# Mutating a nanobody against a SEL1-like repeat protein

The target is a SEL1-like repeat protein from Alphaproteobacteria.

Target sequence: MLKSIIRNSILSVGLFMTIGSLANASTHDMIPNIDDQKIVDFEYFERKQDRCLEAFSRSEFEVAFAICTPLAKIGFRDAQLVTGLLYAYGEGTDKNLQRAKIWLMEALKNGREDAAQALSEFGMD

Starting nanobody, numbered sequentially along the chain: QVQLVEYGGGSVQAGGYLRLSCVASGSTSSILNRGWYRQAPGKERELVASIFYGNITYYADSVKGRFTISRDNAKNTVYLQMNSLKPEDTAVYYCAARLKRDPRYYYWGQGTQVTVSS

Backbone model:
């Protein structure tokens, strides 16, 4: 059974709540302590973020939107930047400059100073 | 329109290193992101590394820890530092870029050969 989503800030701070197994273990002994759980959760979300960036890089925009948007909602700032770009371009989702601005500003708030460049380039600052 | 030219390919022995460069010209201010792809004979072109705003980077699993993508905006240049090269890294390496106006369309360089002998 999956554990609760980690509410902590993303990769730059490294604190996570666990996501348990999606398809495999019902093994009850597999979660020994919180440090091990944090390591597993970190690797899971790091892989998800890699897939978000990979999909965007490959122009698989529907896939990118599907993967990046949930990550953006839980605070992953790189995914917030990509989600903002997807809305700004209307790729993988309908174009929505208002939502694009919200996500780009959230990425900036979370330490992606380069989101300011994207805001400026779309005339949103 | 954007033109991309790769430099720095060559032949090295396994364990060696190379640095590739990709110089962009034309409407470079309209570039959304750049990346490196590679294609070995008989295989599909595969994404190796990509770089976005503020040095957001992606690396394929096969090259993580060995390859580093970086850029110099003043020179409109993106680099791929390739360390600990393996024979399976042998391929033609292509620089790729997308423009903000049409992010679905790729521009490609001519490619540069990298050959890693055992």
């Amino acid at each position: 059974m999956l554990k609760s989503i980690i509410r902590n800030s993303i990769l730059s701070v490294g604190l996570f709540m666990t996501i348990g197994s999606l398809a495999n273990a019902s093994t009850h002994d597999m979660i020994p302590n919180i440090d091990d759980q944090k390591i597993v959760d970190f690797e899971y979300f790091e892989r998800k973020q890699d897939r978000c960036l990979e999909a965007f890089s490959r122009s698989e925009f529907e896939v990118a939107f599907a993967i990046c948007t949930p990550l953006a909602k839980i605070g992953f700032r790189d995914a917030q930047l990509v989600t903002g770009l997807l809305y700004a371009y209307g790729e993988g989702t309908d174009k929505n400059l208002q939502r694009a601005k919200i996500w780009l500003m959230e990425a900036l708030k979370n330490g992606r100073e380069d989101a300011a460049q994207a805001l400026s380039e779309f005339g949103m600052d | 329109q954007v033109q991309l030219v790769e430099y720095g390919g060559g032949s090295v022995q396994a364990g060696g290193y190379l640095r590739l460069s990709c110089v962009a010209s034309g409407s470079t201010s309209s570039i959304l992101n750049r990346g490196w792809y590679r294609q070995a004979p008989g295989k599909e072109r595969e994404l190796v590394a990509s770089i976005f705003y503020g040095n957001i980077t992606y690396y394929a699993d096969s090259v993580k820890g060995r390859f580093t993508i970086s850029r110099d905006n003043a020179k409109n240049t993106v680099y791929l530092q390739m360390n600990s090269l393996k024979p399976e890294d042998t391929a033609v390496y292509y620089c790729a870029a997308r423009l903000k106006r049409d992010p679905r369309y790729y521009y490609w360089g001519q490619g540069t050969q990298v050959t890693v002998s055992s």

All structures and binding effects here are computed predictions, not experimental findings.

## 1. S50G

The binder's Ser50, in CDR2, hydrogen-bonds to target Ser57. Does S50G give the target a stronger partner than the reference, meaning the best design so far?

Prediction: No, a much weaker one, so it is dropped. Gly50 makes no lasting contact, and losing the hydroxyl probably removes an anchor.

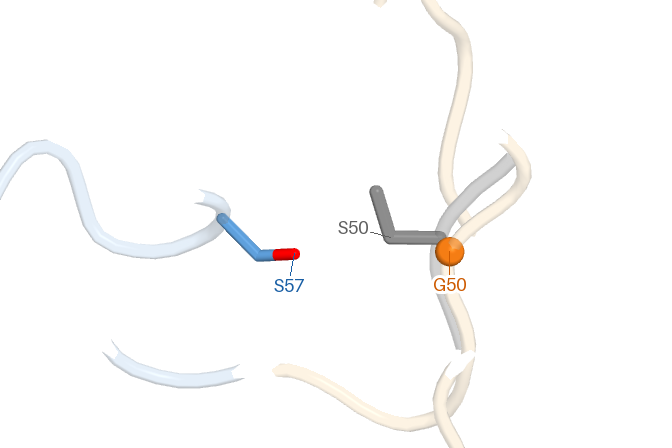
S50G beside target Ser57, with the old side chain gray, the new one orange and target residues blue. Each close-up shows one of several predicted models, with close polar atoms joined by dashes; the discussion ignores those that don't recur across predictions.

## 2. I56R

Ile56, in CDR2, rests against target Leu53, Asp78, Leu81 and Arg112. Does I56R raise, lower or preserve binding?

Prediction: It lowers binding sharply and is discarded. No reliable pose emerges. A long cation may fit poorly between two leucines and another arginine.

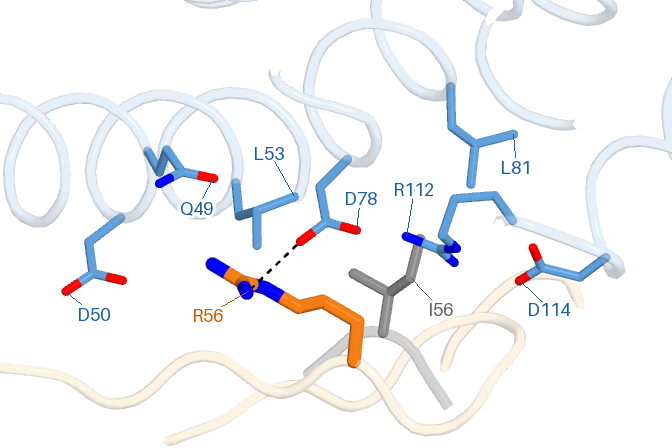
I56R with target Leu53, Asp78, Leu81 and Arg112.

## 3. F52L and R98L

CDR2's Phe52 touches target Leu53 and Phe56. CDR3's Arg98 lies against target Ser57 and hydrogen-bonds to Ser59 and the Phe56 backbone. Are F52L and R98L likely to make the binder stickier?

Prediction: No, likely less sticky, so the reference stands. Leu52 keeps both neighbors and adds target Ser57, while Leu98 only grazes the target. Either the missing ring or the lost hydrogen bonds could be responsible.

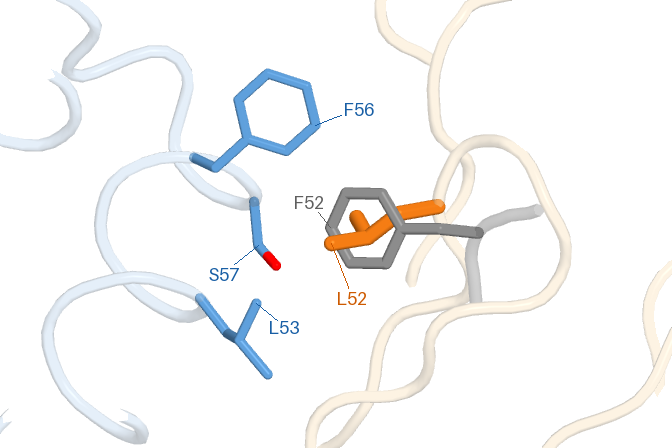
F52L with target Leu53, Phe56 and Ser57.

## 4. Y53W and P103F

CDR2's Tyr53 contacts target Leu85, Gln117 and Ala118 and hydrogen-bonds to Glu121. CDR3's Pro103 touches target Phe61 and Tyr89, its backbone bonding to Ser59. If we make Y53W and P103F, do we lose affinity?

Prediction: Yes, affinity falls, and neither is kept. Trp53 meets target Leu81, Asp114 and Ala118, and Phe103 spreads toward Phe56, Leu86 and Glu91. Both hydrogen bonds vanish, perhaps outweighing the added packing.

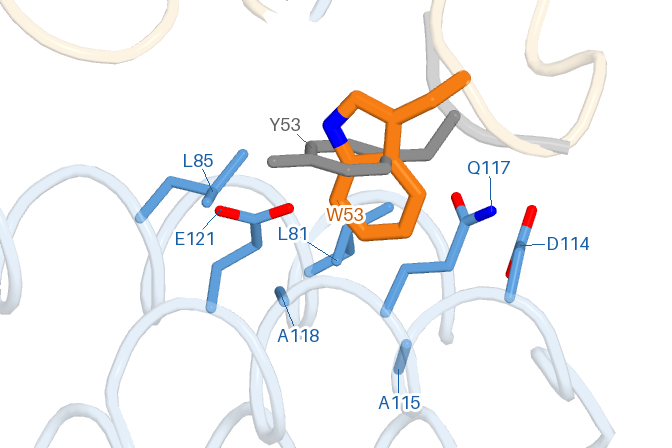
Y53W with target Leu81, Leu85, Asp114, Ala118 and Glu121.

## 5. Y53R and K100R

Tyr53 hydrogen-bonds to target Glu121, with which CDR3's Lys100 forms a salt bridge. Is the mutant with Y53R and K100R a better binder than the reference?

Prediction: No, a far poorer one, and it is rejected. The model cannot place it with confidence. Arginine could pair with glutamate, but may replace the tyrosine's ring packing badly.

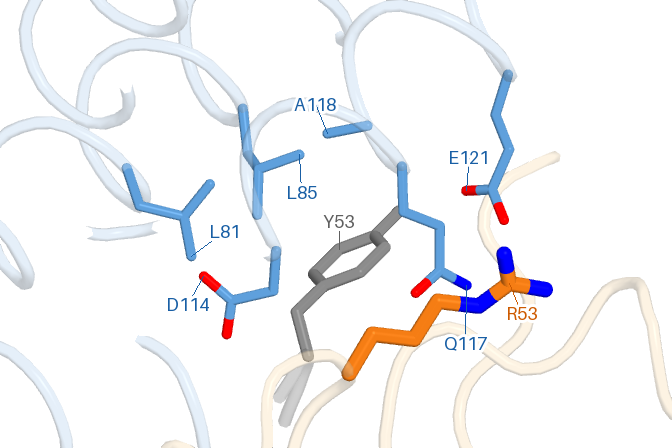
Y53R, overlaid on the reference pose, with target Leu85, Gln117, Ala118 and Glu121.

## 6. T57I and Y106F

CDR2's Thr57 only brushes target Leu53. CDR3's Tyr106 hydrogen-bonds to target Ser59 and the backbone from Ser57 to Ser59. Do T57I and Y106F give the target a stronger partner?

Prediction: Yes, a stronger partner, which becomes the reference. Ile57 remains peripheral, while Phe106 lies against target Arg58 and Ser59 without hydrogen bonds. Ring packing may suffice here, though neither mutation can be credited alone.

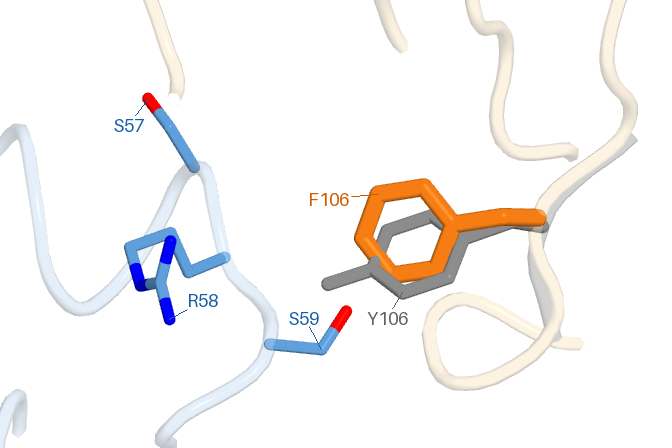
Y106F with target Ser57, Arg58 and Ser59.

## 7. G54F

Gly54, in CDR2, makes a backbone hydrogen bond to target Asp114. Does G54F raise, lower or preserve binding?

Prediction: It lowers binding, leaving the reference unchanged. Phe54 reaches target Leu85, and its backbone bonds to Arg112. However, binder Ile56, Lys100 and Pro103 each lose a contact, suggesting that the ring fits at a cost in this setting.

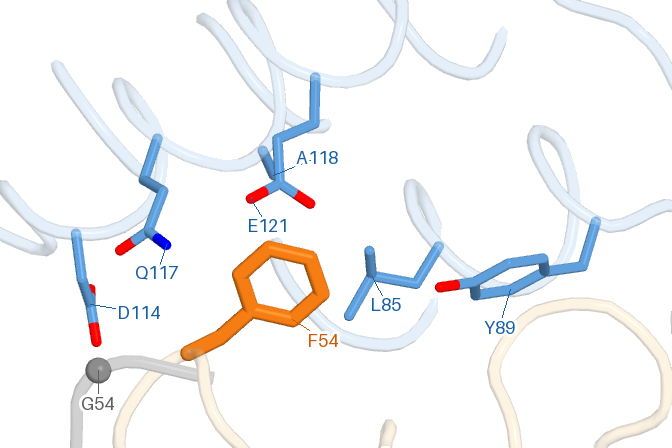
G54F, with the old binder overlaid on the new pose, near target Leu85 and Asp114.

## 8. Y58F and F106R

CDR2's Tyr58 lies along target Asp50, Leu53 and Glu54, and Phe106 against target Arg58 and Ser59. Are Y58F and F106R likely to make the binder stickier?

Prediction: No, likely far less sticky, so both are dropped. No dependable pose is found. Phe58 lacks a hydroxyl beside acidic residues, and Arg106 brings positive charge near target Arg58; either might contribute.

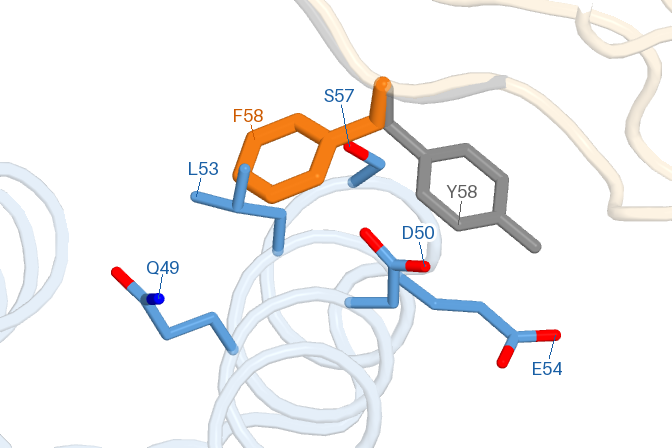
Y58F, overlaid on the reference pose, with target Asp50, Leu53 and Glu54.

## 9. G54F and R98T

Gly54's backbone bonds to target Asp114, and Arg98 to target Phe56 and Ser59. If we make G54F and R98T, do we lose affinity?

Prediction: No, we gain it, and this becomes the reference. Phe54 covers target Leu85, Gln117 and Ala118, its backbone bonding to Arg112. Thr98 hardly reaches the target, and binder Asn33 now bonds to the target's Ser57 backbone. Only R98T separates this from mutant 7, so the shorter side chain may let the ring settle.

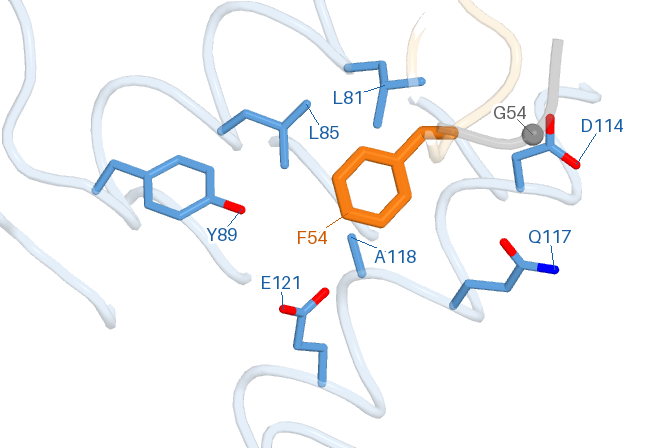
G54F, with the old binder overlaid on the new pose, near target Leu85, Gln117 and Ala118.

## 10. P103M

Pro103 now touches target Phe61 and Glu91, its backbone bonding to Ser59. Is the P103M version a better binder?

Prediction: Yes, it is better and becomes the reference. Met103 keeps the Ser59 bond and meets target Phe61 and Tyr89. Binder Phe52 gains target Leu85 and Tyr89, although Lys100 loses its salt bridge. Flexible, nonpolar methionine probably suits these aromatic neighbors.

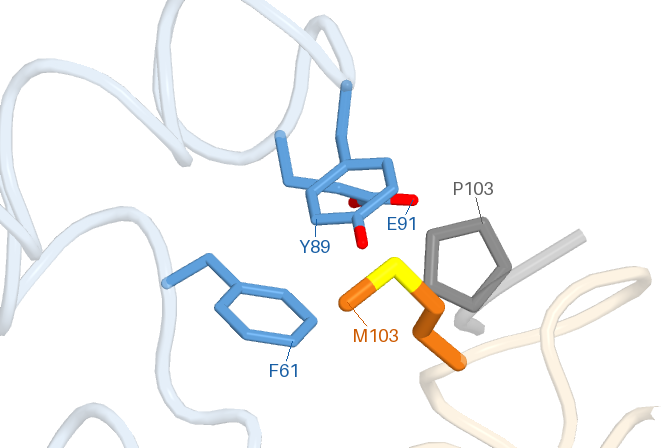
P103M with target Phe61, Tyr89 and Glu91.

## 11. N55D and F106E

CDR2's Asn55 hydrogen-bonds to target Asp114 and, through its backbone, Arg112. Phe106 rests on target Arg58 and Ser59. Do N55D and F106E give the target a stronger partner?

Prediction: No, a much weaker one, so neither is kept. Both new residues merely skim the target. Asp55 may be repelled by target Asp114, and Glu106 gives up ring packing without gaining a salt bridge.

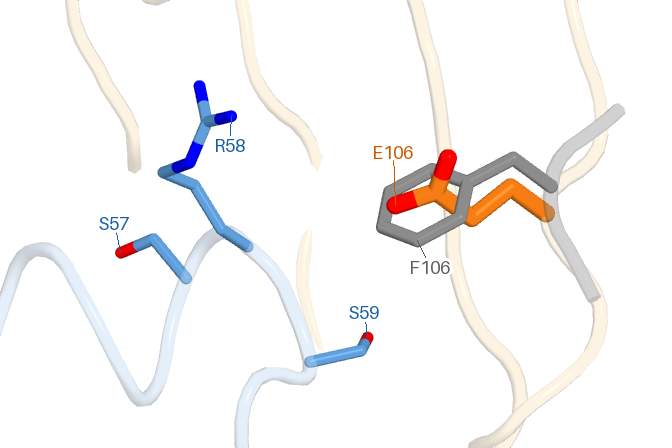
F106E with target Ser57, Arg58 and Ser59.

## 12. F54W and N55P

Phe54 now contacts target Leu85, Gln117, Ala118, Glu121 and Phe122, while Asn55 bonds to target Arg112 and Asp114. Do F54W and N55P raise, lower or preserve binding?

Prediction: They lower it and are discarded. Trp54 reaches target Tyr89 but leaves Glu121 and Phe122, and Pro55 simply touches Asp114. Both positions lose their hydrogen bonds, a plausible cause.

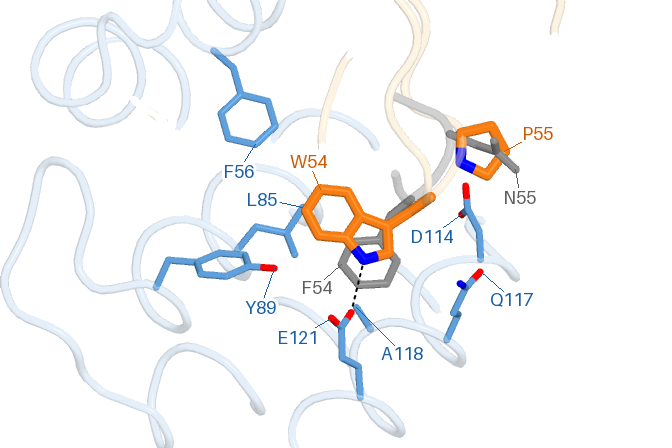
F54W and N55P with target Leu85, Tyr89, Asp114, Gln117 and Ala118.

## 13. F52Y and F106I

Phe52 sits against target Phe56, Leu85 and Tyr89, and Phe106 against target Arg58 and Ser59. Are F52Y and F106I likely to make the binder stickier?

Prediction: No, likely much less sticky, so the reference holds. Tyr52 bonds to the target's Phe56 backbone but leaves Leu85 and Tyr89, and Ile106 finds no stable contact. Lost packing at either site could explain this.

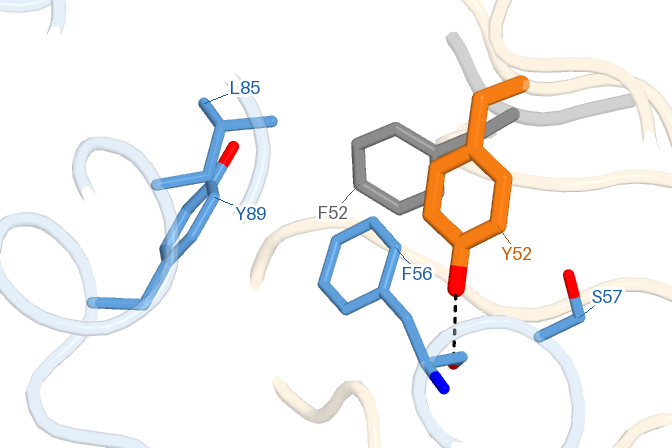
F52Y with target Phe56, Ser57, Leu85 and Tyr89.

## 14. F54R and F106R

Phe54 covers the target patch around Leu85 and Ala118, and Phe106 touches target Arg58 and Ser59. If we make F54R and F106R, do we lose affinity?

Prediction: Yes, affinity falls, and both are dropped. Arg54 forms a salt bridge with target Glu113, and Arg106 bonds to target Ser59 and the Ser57 backbone. These polar contacts apparently cannot replace the rings.

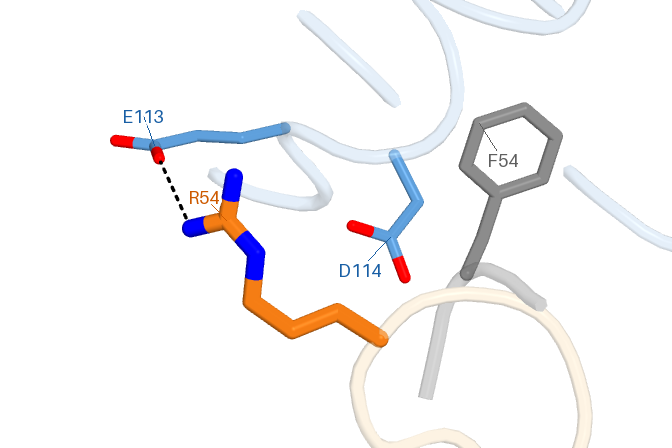
F54R, with the old binder overlaid on the new pose, near target Glu113 and Asp114.

## 15. I57R

Ile57 only grazes target Leu53. Is the I57R version a better binder?

Prediction: No, a poorer one, and it is rejected. Arg57 is equally peripheral, so its own contacts do not explain the decline.

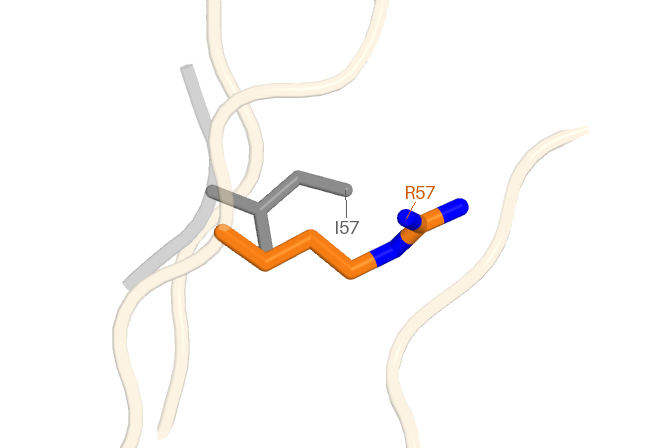
I57R, with no target residue close enough to draw.

## What the target wants

The best design is mutant 10, carrying G54F, T57I, R98T, P103M and Y106F. It has a confidently modelled interface and is predicted to bind far better than the start.

Final sequence: QVQLVEYGGGSVQAGGYLRLSCVASGSTSSILNRGWYRQAPGKERELVASIFYFNIIYYADSVKGRFTISRDNAKNTVYLQMNSLKPEDTAVYYCAATLKRDMRYFYWGQGTQVTVSS

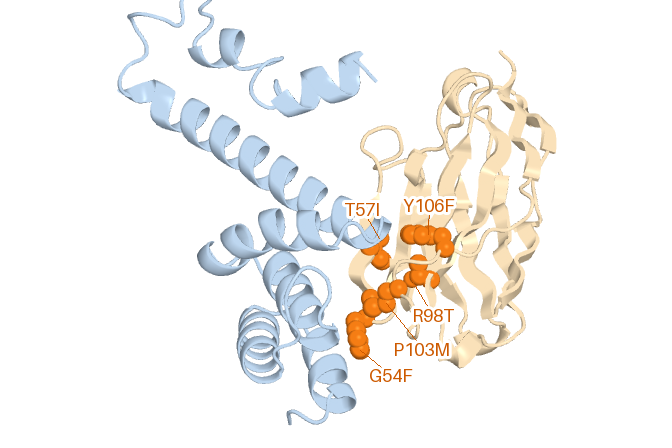
The final complex, with the target pale blue, the binder pale orange and mutated side chains as orange spheres.

The predictions favor nonpolar packing through CDR2 and CDR3: binder Phe52 and Ile56 around target Phe56, Phe54 on Leu85 and Ala118, Met103 on Phe61 and Tyr89, and Phe106 on Arg58 and Ser59. Phe54 is favored when paired with the short Thr98.

They also favor keeping polar anchors: binder Ser50 to target Ser57, Tyr53 to Glu121, and Asn55 to Arg112 and Asp114.

They disfavor removing the Ser50 hydroxyl or placing arginine at binder positions 56 or 57. On less direct evidence from double mutants, they also argue against charges at 53, 54, 55 or 106, and against replacing the rings at 52 and 106 with aliphatic side chains.